# A nanobody against a bacterial cyclic nucleotide-binding domain protein

The target, a bacterial cyclic nucleotide-binding domain protein: MFNFKKRENDQWSKTMFKRKFVEILSETKVFQGMTREELKTISKHCKRINFEKGEVLIGIDQEPPGFFIVIHGRLKVMLPQHVAGRKEQRISAVNLNVLHEGDCFGEYSLIEKTRTTASVVAEEPGEALKIPSADFDRVLADDRMAKIIYQNILQILIKRLRKKESELDLVLLAA

The starting nanobody, numbered sequentially along its chain: QVQLQESGGGLVQPGGSLRLSCAASGTTFSDNTMGWYRQAPGKERELVASIFSDGSTHYAESVEGRFTISRDNVKNTLYLQMNSLKPEDTAMYYCRDSYSGSWGQGTQVTVSS

Predicted starting complex, target first:
Amino acid sequence: MFNFKKRENDQWSKTMFKRKFVEILSETKVFQGMTREELKTISKHCKRINFEKGEVLIGIDQEPPGFFIVIHGRLKVMLPQHVAGRKEQRISAVNLNVLHEGDCFGEYSLIEKTRTTASVVAEEPGEALKIPSADFDRVLADDRMAKIIYQNILQILIKRLRKKESELDLVLLAA
Amino acid sequence: QVQLQESGGGLVQPGGSLRLSCAASGTTFSDNTMGWYRQAPGKERELVASIFSDGSTHYAESVEGRFTISRDNVKNTLYLQMNSLKPEDTAMYYCRDSYSGSWGQGTQVTVSS
Repeated sequence: MFNFKKRENDQWSKTMFKRKFVEILSETKVFQGMTREELKTISKHCKRINFEKGEVLIGIDQEPPGFFIVIHGRLKVMLPQHVAGRKEQRISAVNLNVLHEGDCFGEYSLIEKTRTTASVVAEEPGEALKIPSADFDRVLADDRMAKIIYQNILQILIKRLRKKESELDLVLLAA
Repeated sequence: QVQLQESGGGLVQPGGSLRLSCAASGTTFSDNTMGWYRQAPGKERELVASIFSDGSTHYAESVEGRFTISRDNVKNTLYLQMNSLKPEDTAMYYCRDSYSGSWGQGTQVTVSS
């Protein structure tokens, strides 16, 4: 008797998580301000990536693989214990950031056109949406879409910077 | 539609070597991140190694220096060279395509002490 209600909720929950790419993109901060036609254009470049616990979505010293959006699940951004080109190493791998549903990642190395310096590792099973590097560059070739994307990324990065400044201030005050 | 077929498992003595193969079909193999996972009885499945589309690799700490992941994009085949095998490496080994989320059926590796 008690299991009937739980089984029904599990079934509904799993069915409701199968969203179309256009819907995911429309809810993503990076693409706010896009028309539906622009979102449909971007969606043609999207790939759904399923990940398992411990899976590495972005490795260290990798060519930029693309732009990612977390659909569900949790990931962490890690610095390695060993620092390439140095004898020193960290006591352990360092967790720089936790990524949740709706968070974007992979944009730093993609925009800078540099090899990755941190890895992204899944903490639990989930899904991400990926736009491969070459396809992201094609999206940015449209001036209106590029302006929207860069403006939105700038706002996201400013918010992240202000959070890190606040966290640093707390550490300095505690001294 | 994506199909992954592992082979190369077997029984080996400690210190021995094995080479696993995974034939992939129905996927754009060269664009995908591919990985080897393993599951010992009563344990959770764990990542062993990944290879990314640019050829860069990642290894679990427990196998680093002993195992080598590689791929042949012409043959659409993923490999795992396993050297200096230990009893704790005994597990079912699975090939995975991260793009499709597909798994192979697995190949058993048994390291007898």

All structures and binding outcomes here were computed, and none was measured.

## CDR3 and CDR2 at the target's strand and loop

In round 1, carrying R96H+Y99S, the binder was predicted to interact more weakly than the incumbent, the best design so far and here the starting one. In CDR3, Arg96 had formed salt bridges with the target's Glu52 and Glu55 and a hydrogen bond to its Asn50 backbone, while Tyr99 lay against target Lys47. The variant could not be placed with confidence. Histidine is shorter than arginine and mostly neutral, and serine has no ring, so either could have been responsible.

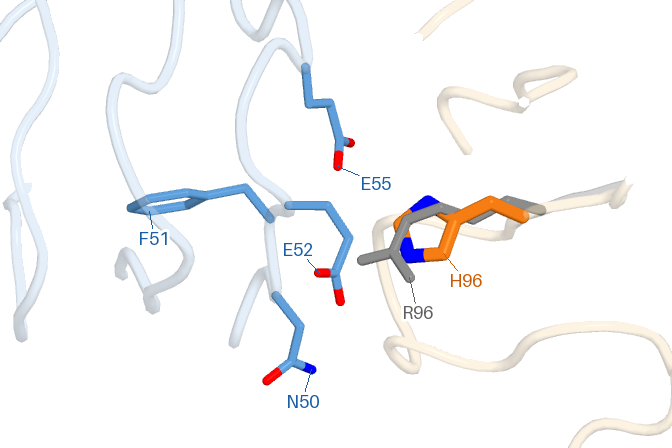
R96H near target Asn50, Glu52 and Glu55, with the old side chain gray, the new one orange and the target's residues blue. Each close-up shows one of several predicted models, with close polar atoms joined by dashes; only those that persist from model to model count as bonds in the text.

In round 2, with F52M+S98A, predicted binding suffered. The binder's Phe52, in CDR2, had rested on target Val56, Gly59 and Gln62, and its Ser98, in CDR3, had hydrogen-bonded to Glu55. No reliable pose emerged. Flexible methionine may have covered the loop less well than a flat ring, and alanine offered little to replace the hydroxyl.

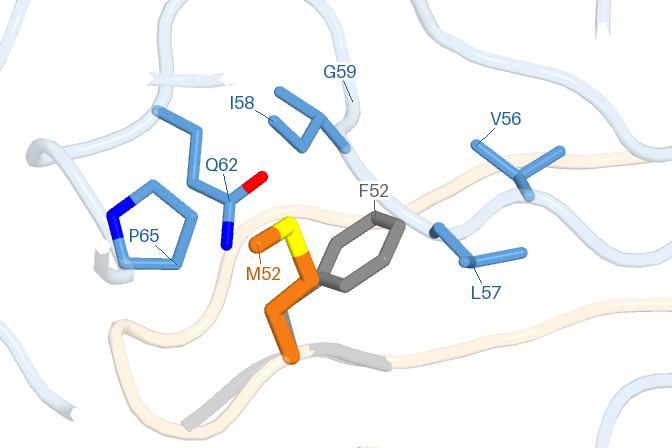
F52M overlaid on the earlier pose, near target Val56, Gly59 and Gln62.

Following T57I+S98I in round 3, the target was expected to be bound worse than by the incumbent. The binder's Thr57, in CDR2, had made no lasting contact, whereas isoleucine at 98 removed the hydroxyl that met target Glu55 and added bulk. Crowding was possible, but the variant's position was too uncertain to tell.

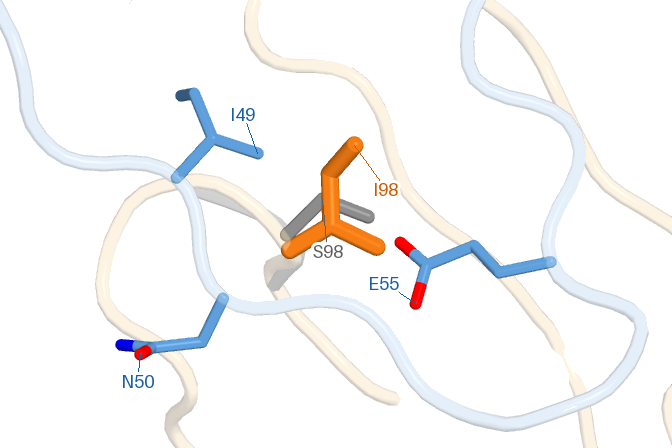
S98I overlaid on the earlier pose, near target Ile49, Asn50 and Glu55.

In round 4, D54R+R96K+S100N reduced predicted binding. The binder's Asp54, in CDR2, had touched target Gln62 and Glu63 and hydrogen-bonded to the Glu63 backbone, while Ser100 in CDR3 only grazed Asn50. The new complex was poorly defined. Arginine's side chain cannot accept a backbone hydrogen bond as aspartate's can, and lysine at 96 kept the charge but lacked the broad guanidinium group that bridged the target's glutamates.

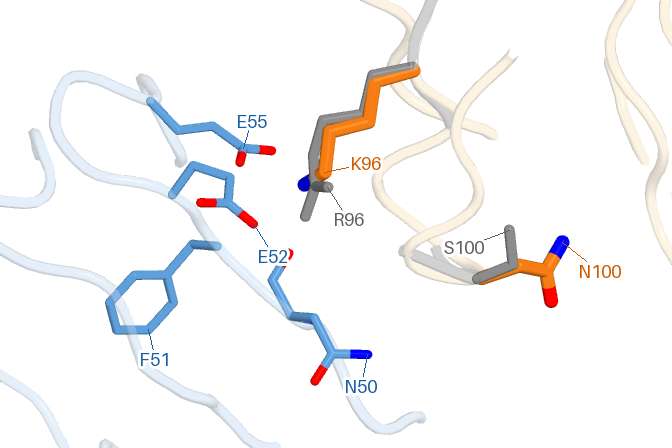
R96K and S100N overlaid on the earlier pose, near target Asn50, Glu52 and Glu55.

## CDR1 and the aromatic positions

In round 5, carrying N32S+Y99W, the binder formed a stronger predicted interaction and became the incumbent. Its position 32, in CDR1, had no stable contact before or after. Trp99 lay against target Lys47 as tyrosine had, and the framework's Tyr37 lost its hydrogen bond to target Glu55. These contacts did not explain the gain.

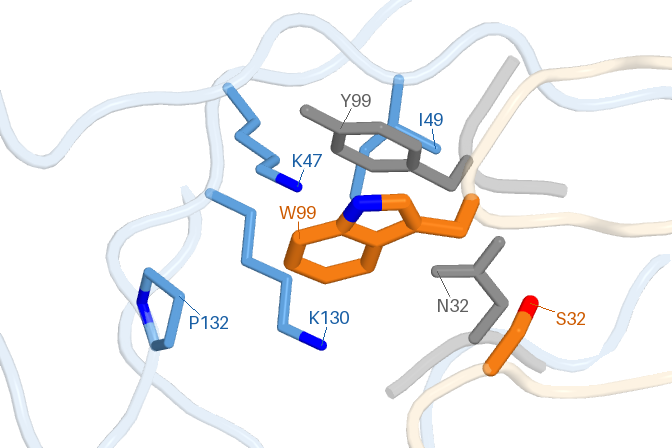
Y99W and N32S, with target Lys47, Ile49, Lys130 and Pro132.

In round 6, with D54H+S98F, predicted binding suffered badly. The mutations replaced the binder's Asp54, bonded to the target's Glu63 backbone, and Ser98, bonded to Glu55. No trustworthy arrangement was found. Both small residues had become rings, which may have needed more room than the interface offered.

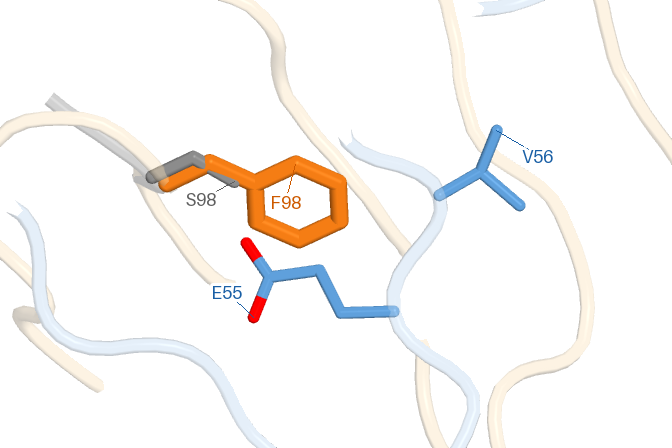
S98F overlaid on the earlier pose, near target Glu55 and Val56.

Following F52Y+S98F in round 7, the target was expected to be bound worse than by the incumbent, and the pose was again unresolved. Tyrosine added a hydroxyl to the binder ring that had covered target Val56, Gly59 and Gln62. Phenylalanine at 98, beside target Glu55, was common to this round and the previous one, which made it a suspect without isolating it.

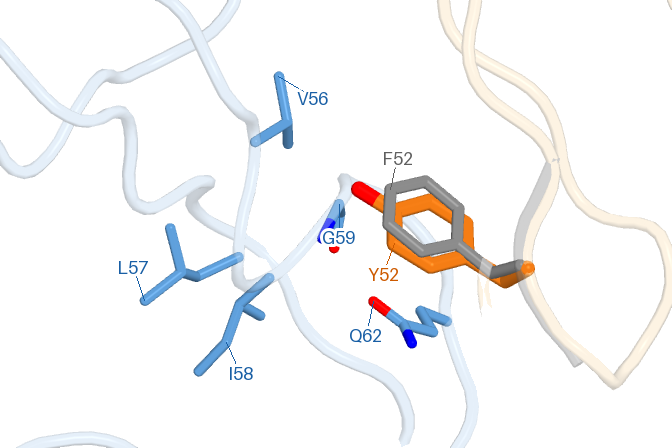
F52Y overlaid on the earlier pose, near target Val56, Gly59 and Gln62.

In round 8, T33I+T57L+W99Y boosted predicted binding, and all three were carried forward with Ser32. In CDR1, Ile33 reached target Leu57, where threonine had made no regular contact. The binder's own Leu57 still had no steady partner. The restored Tyr99 touched target Ile49 as well as Lys47, and the Ser98 backbone gained a hydrogen bond to the target's Asn50 backbone. Extra nonpolar burial and closer backbone pairing plausibly helped, though no single mutation could be credited.

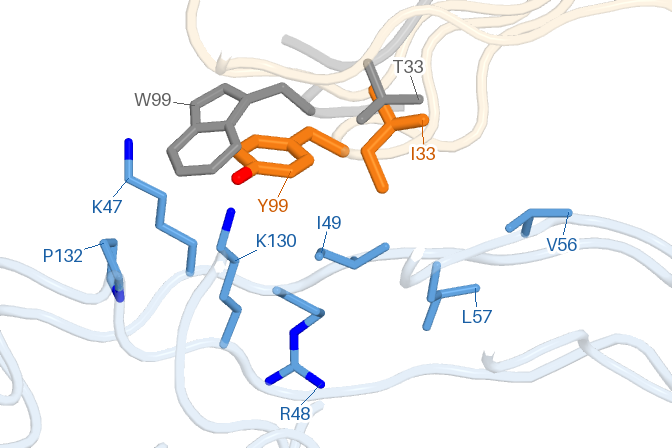
W99Y and T33I, with target Lys47, Ile49, Val56 and Leu57.

## CDR2 along the Val56 loop, and its CDR3 partners

In round 9, carrying S53D+H58Q, the binder formed a weaker predicted interaction than the incumbent. In CDR2, Asp53 made a salt bridge with target Lys130, where serine had held no contact. His58 had rested on target Val56, whereas Gln58 met Gly59 and hydrogen-bonded to the Ile60 backbone. However, the binder shifted, so that its Phe52 left Val56 and Gly59 and its Asp54 lost the Glu63 backbone bond. The new polar contacts apparently did not repay those losses.

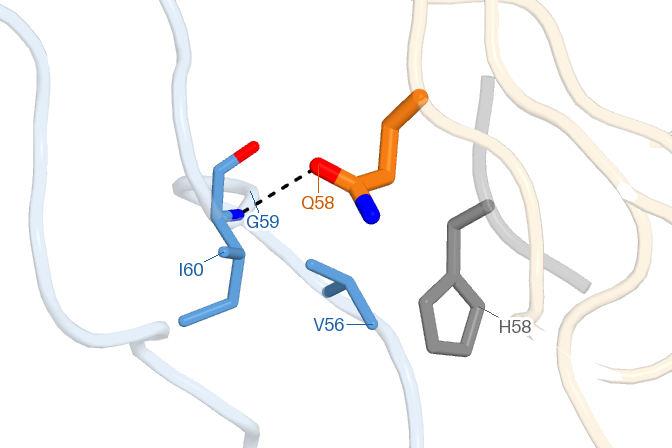
H58Q, with target Val56, Gly59 and Ile60.

In round 10, with H58W+S98N, predicted binding suffered heavily. The binder's His58 had covered target Val56, while Ser98 had bonded to Glu55 and, through its backbone, to Asn50. The prediction settled on no dependable pose. Both replacements were larger, and asparagine's ability to form hydrogen bonds did not rescue the pair.

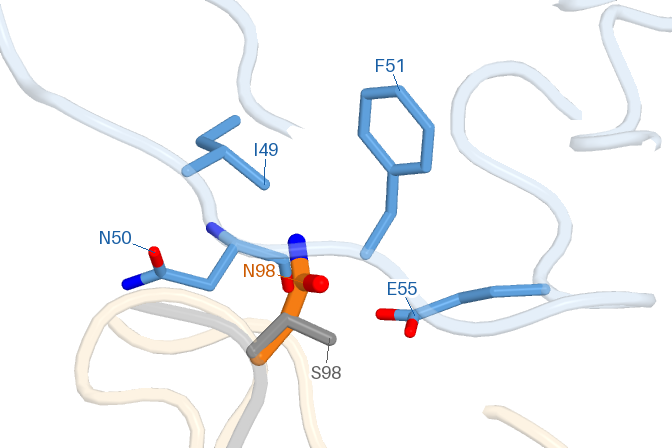
S98N overlaid on the earlier pose, near target Ile49, Asn50 and Glu55.

Following F52K+H58L+R96T in round 11, the target was expected to be bound far worse than by the incumbent. The binder lost the rings that had met target Val56, along with the arginine that paired with Glu52 and Glu55. With packing and charge pairing disturbed together and no credible pose to inspect, the blame could not be divided.

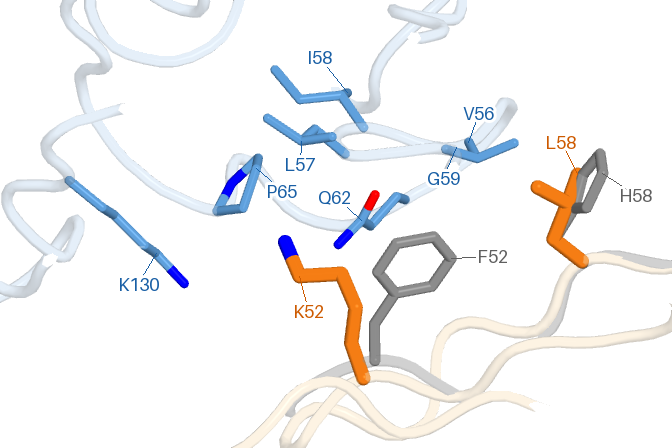
F52K and H58L overlaid on the earlier pose, near target Val56, Gly59 and Gln62.

In round 12, S53G+Y99W reduced predicted binding. The binder's position 53 had no persistent contact as either residue, and Trp99 touched target Lys47 and Ile49 just as Tyr99 had, so the contacts left the decline unexplained. Glycine may have loosened CDR2. Tryptophan had now appeared in both a gain and a loss, so its own effect remained unclear.

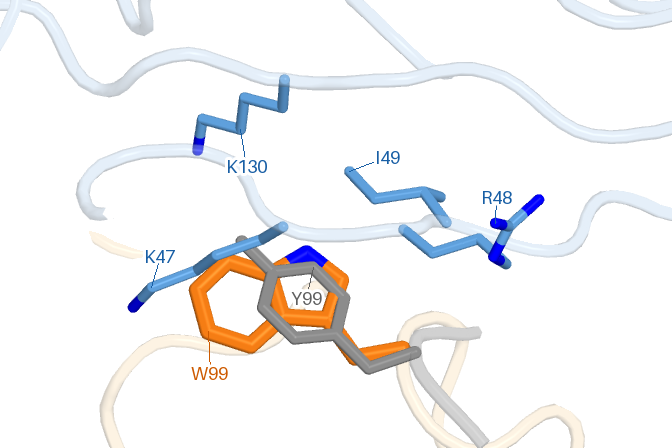
Y99W, with target Lys47, Ile49 and Lys130.

## Position 98 and the target's Glu55

In round 13, carrying S53R+S98K, the binder formed a far weaker predicted interaction and could not be positioned reliably. Its Ser53 had lacked a steady partner, while Ser98 had bonded to target Asn50 and Glu55. Lysine beside a glutamate might seem attractive, but the binder's Arg96 already paired with Glu55, and a long side chain may not have fitted. Arg53 might also have been repelled by target Lys130, which Asp53 had reached in round 9.

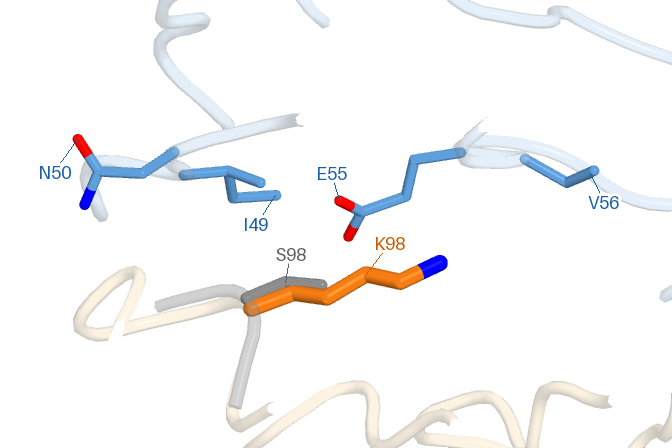
S98K overlaid on the earlier pose, near target Ile49, Asn50 and Glu55.

In round 14, with F29V+S98V, predicted binding improved, giving a new incumbent. The binder's position 29, in CDR1, had no lasting contact either way. Val98 pressed against target Glu55 in place of serine's hydrogen bonds to Glu55 and Asn50. The binder's Tyr99 gained contact with target Lys130, while Arg96 let go of Glu52. The serine hydroxyl was therefore dispensable in this design. Valine may have filled a space too tight for larger residues, although an indirect contribution from F29V could not be excluded.

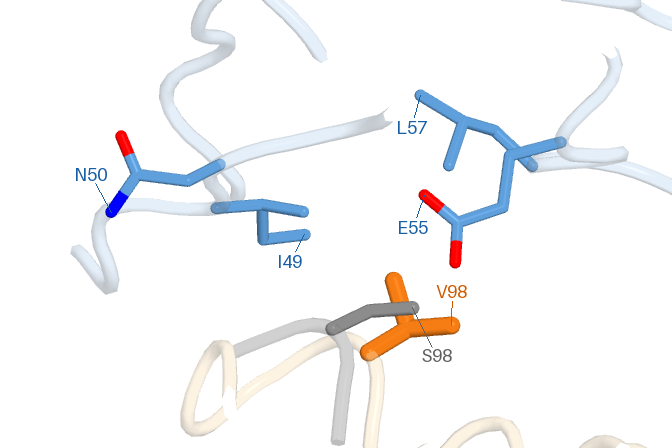
S98V, with target Ile49, Asn50, Glu55 and Leu57.

## Positions 54 and 99, facing Glu63 and Lys130

Following D54G+V98A+Y99H in round 15, the target was expected to be bound far worse than by the incumbent. There, the binder's Tyr99 lay on target Ile49 and Lys130 and hydrogen-bonded to the lysine, Val98 met Glu55, and Asp54 held the Glu63 backbone. Every replacement was smaller, probably leaving gaps, and no convincing pose remained.

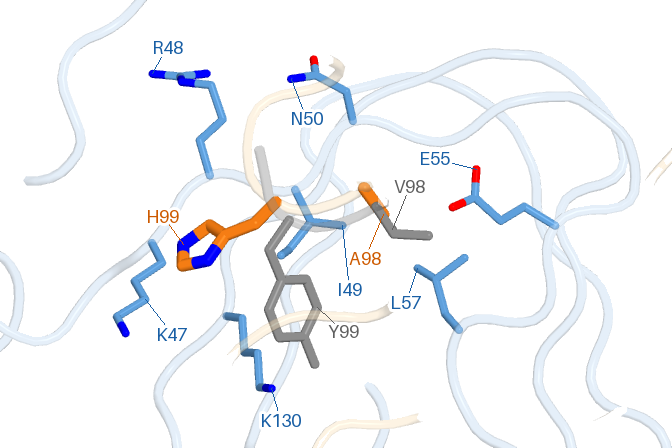
Y99H and V98A, with target Ile49, Glu55 and Lys130.

In round 16, D54H+Y99W sharply reduced predicted binding and left the binder's placement uncertain. Tryptophan lacked the tyrosine hydroxyl that could bond to target Lys130, and histidine replaced the carboxylate at the target's Glu63 backbone. Since Trp99 had given defined complexes before and His54 had also featured in round 6's large drop, suspicion leaned toward histidine.

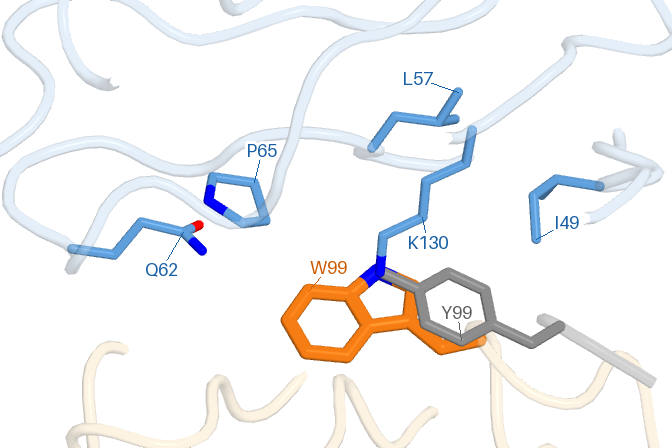
Y99W, with target Ile49, Leu57 and Lys130.

In round 17, carrying D54E+Y99R, the binder formed a far weaker predicted interaction, with no well-supported pose. Glutamate kept the charge of the binder's Asp54, but its extra length may have spoiled the bond to the target's Glu63 backbone. Arginine removed the ring on target Ile49 and brought a positive charge toward Lys130.

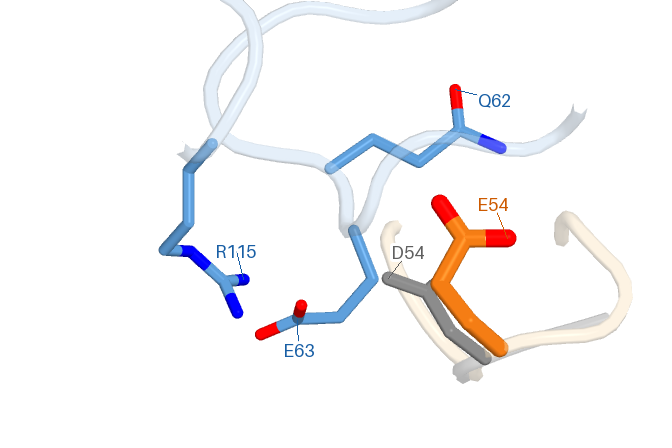
D54E overlaid on the earlier pose, near target Gln62, Glu63 and Arg115.

## The whole interface

The best design came from round 14 and carried F29V+N32S+T33I+T57L+S98V relative to the start. It was predicted to bind far better than the starting nanobody, though its modelled interface was only moderately confident.

Its sequence: QVQLQESGGGLVQPGGSLRLSCAASGTTVSDSIMGWYRQAPGKERELVASIFSDGSLHYAESVEGRFTISRDNVKNTLYLQMNSLKPEDTAMYYCRDVYSGSWGQGTQVTVSS

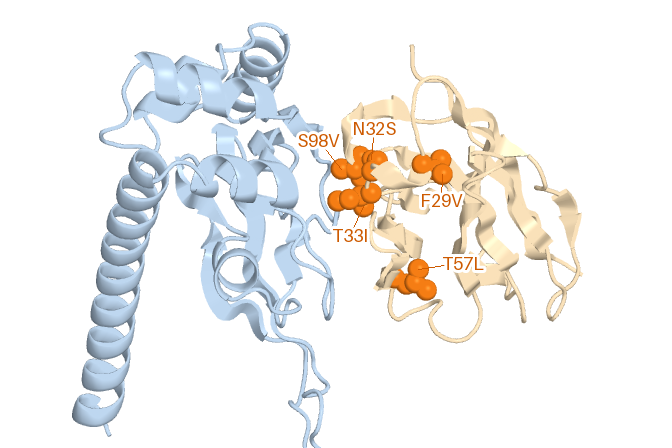
The whole final complex, with the target pale blue, the binder pale orange and the side chains that differ from the start as orange spheres.

The predictions favored a CDR3 with Arg96 to pair with target Glu55 and the Asn50 backbone, a compact residue such as valine at 98, and tyrosine at 99 against Ile49 and Lys130. In CDR2 they favored Phe52 over the target's Val56, Ile58, Gly59 and Gln62, His58 on Val56, and a short Asp54 at the Glu63 backbone. In CDR1, a nonpolar Ile33 met target Leu57. The framework also took part, with Tyr37 on target Glu55, Glu44 paired with Lys53 and Trp103 on Glu52, although these positions were never varied.

The predictions disfavored designs that replaced the binder's Phe52, Asp54, His58 or Arg96, put alanine or anything larger than valine at 98, or gave up a large aromatic ring at 99. They also disfavored gaining polar contacts at the cost of the existing CDR2 packing. Because mutations always came in groups, these preferences remained inferences about individual positions.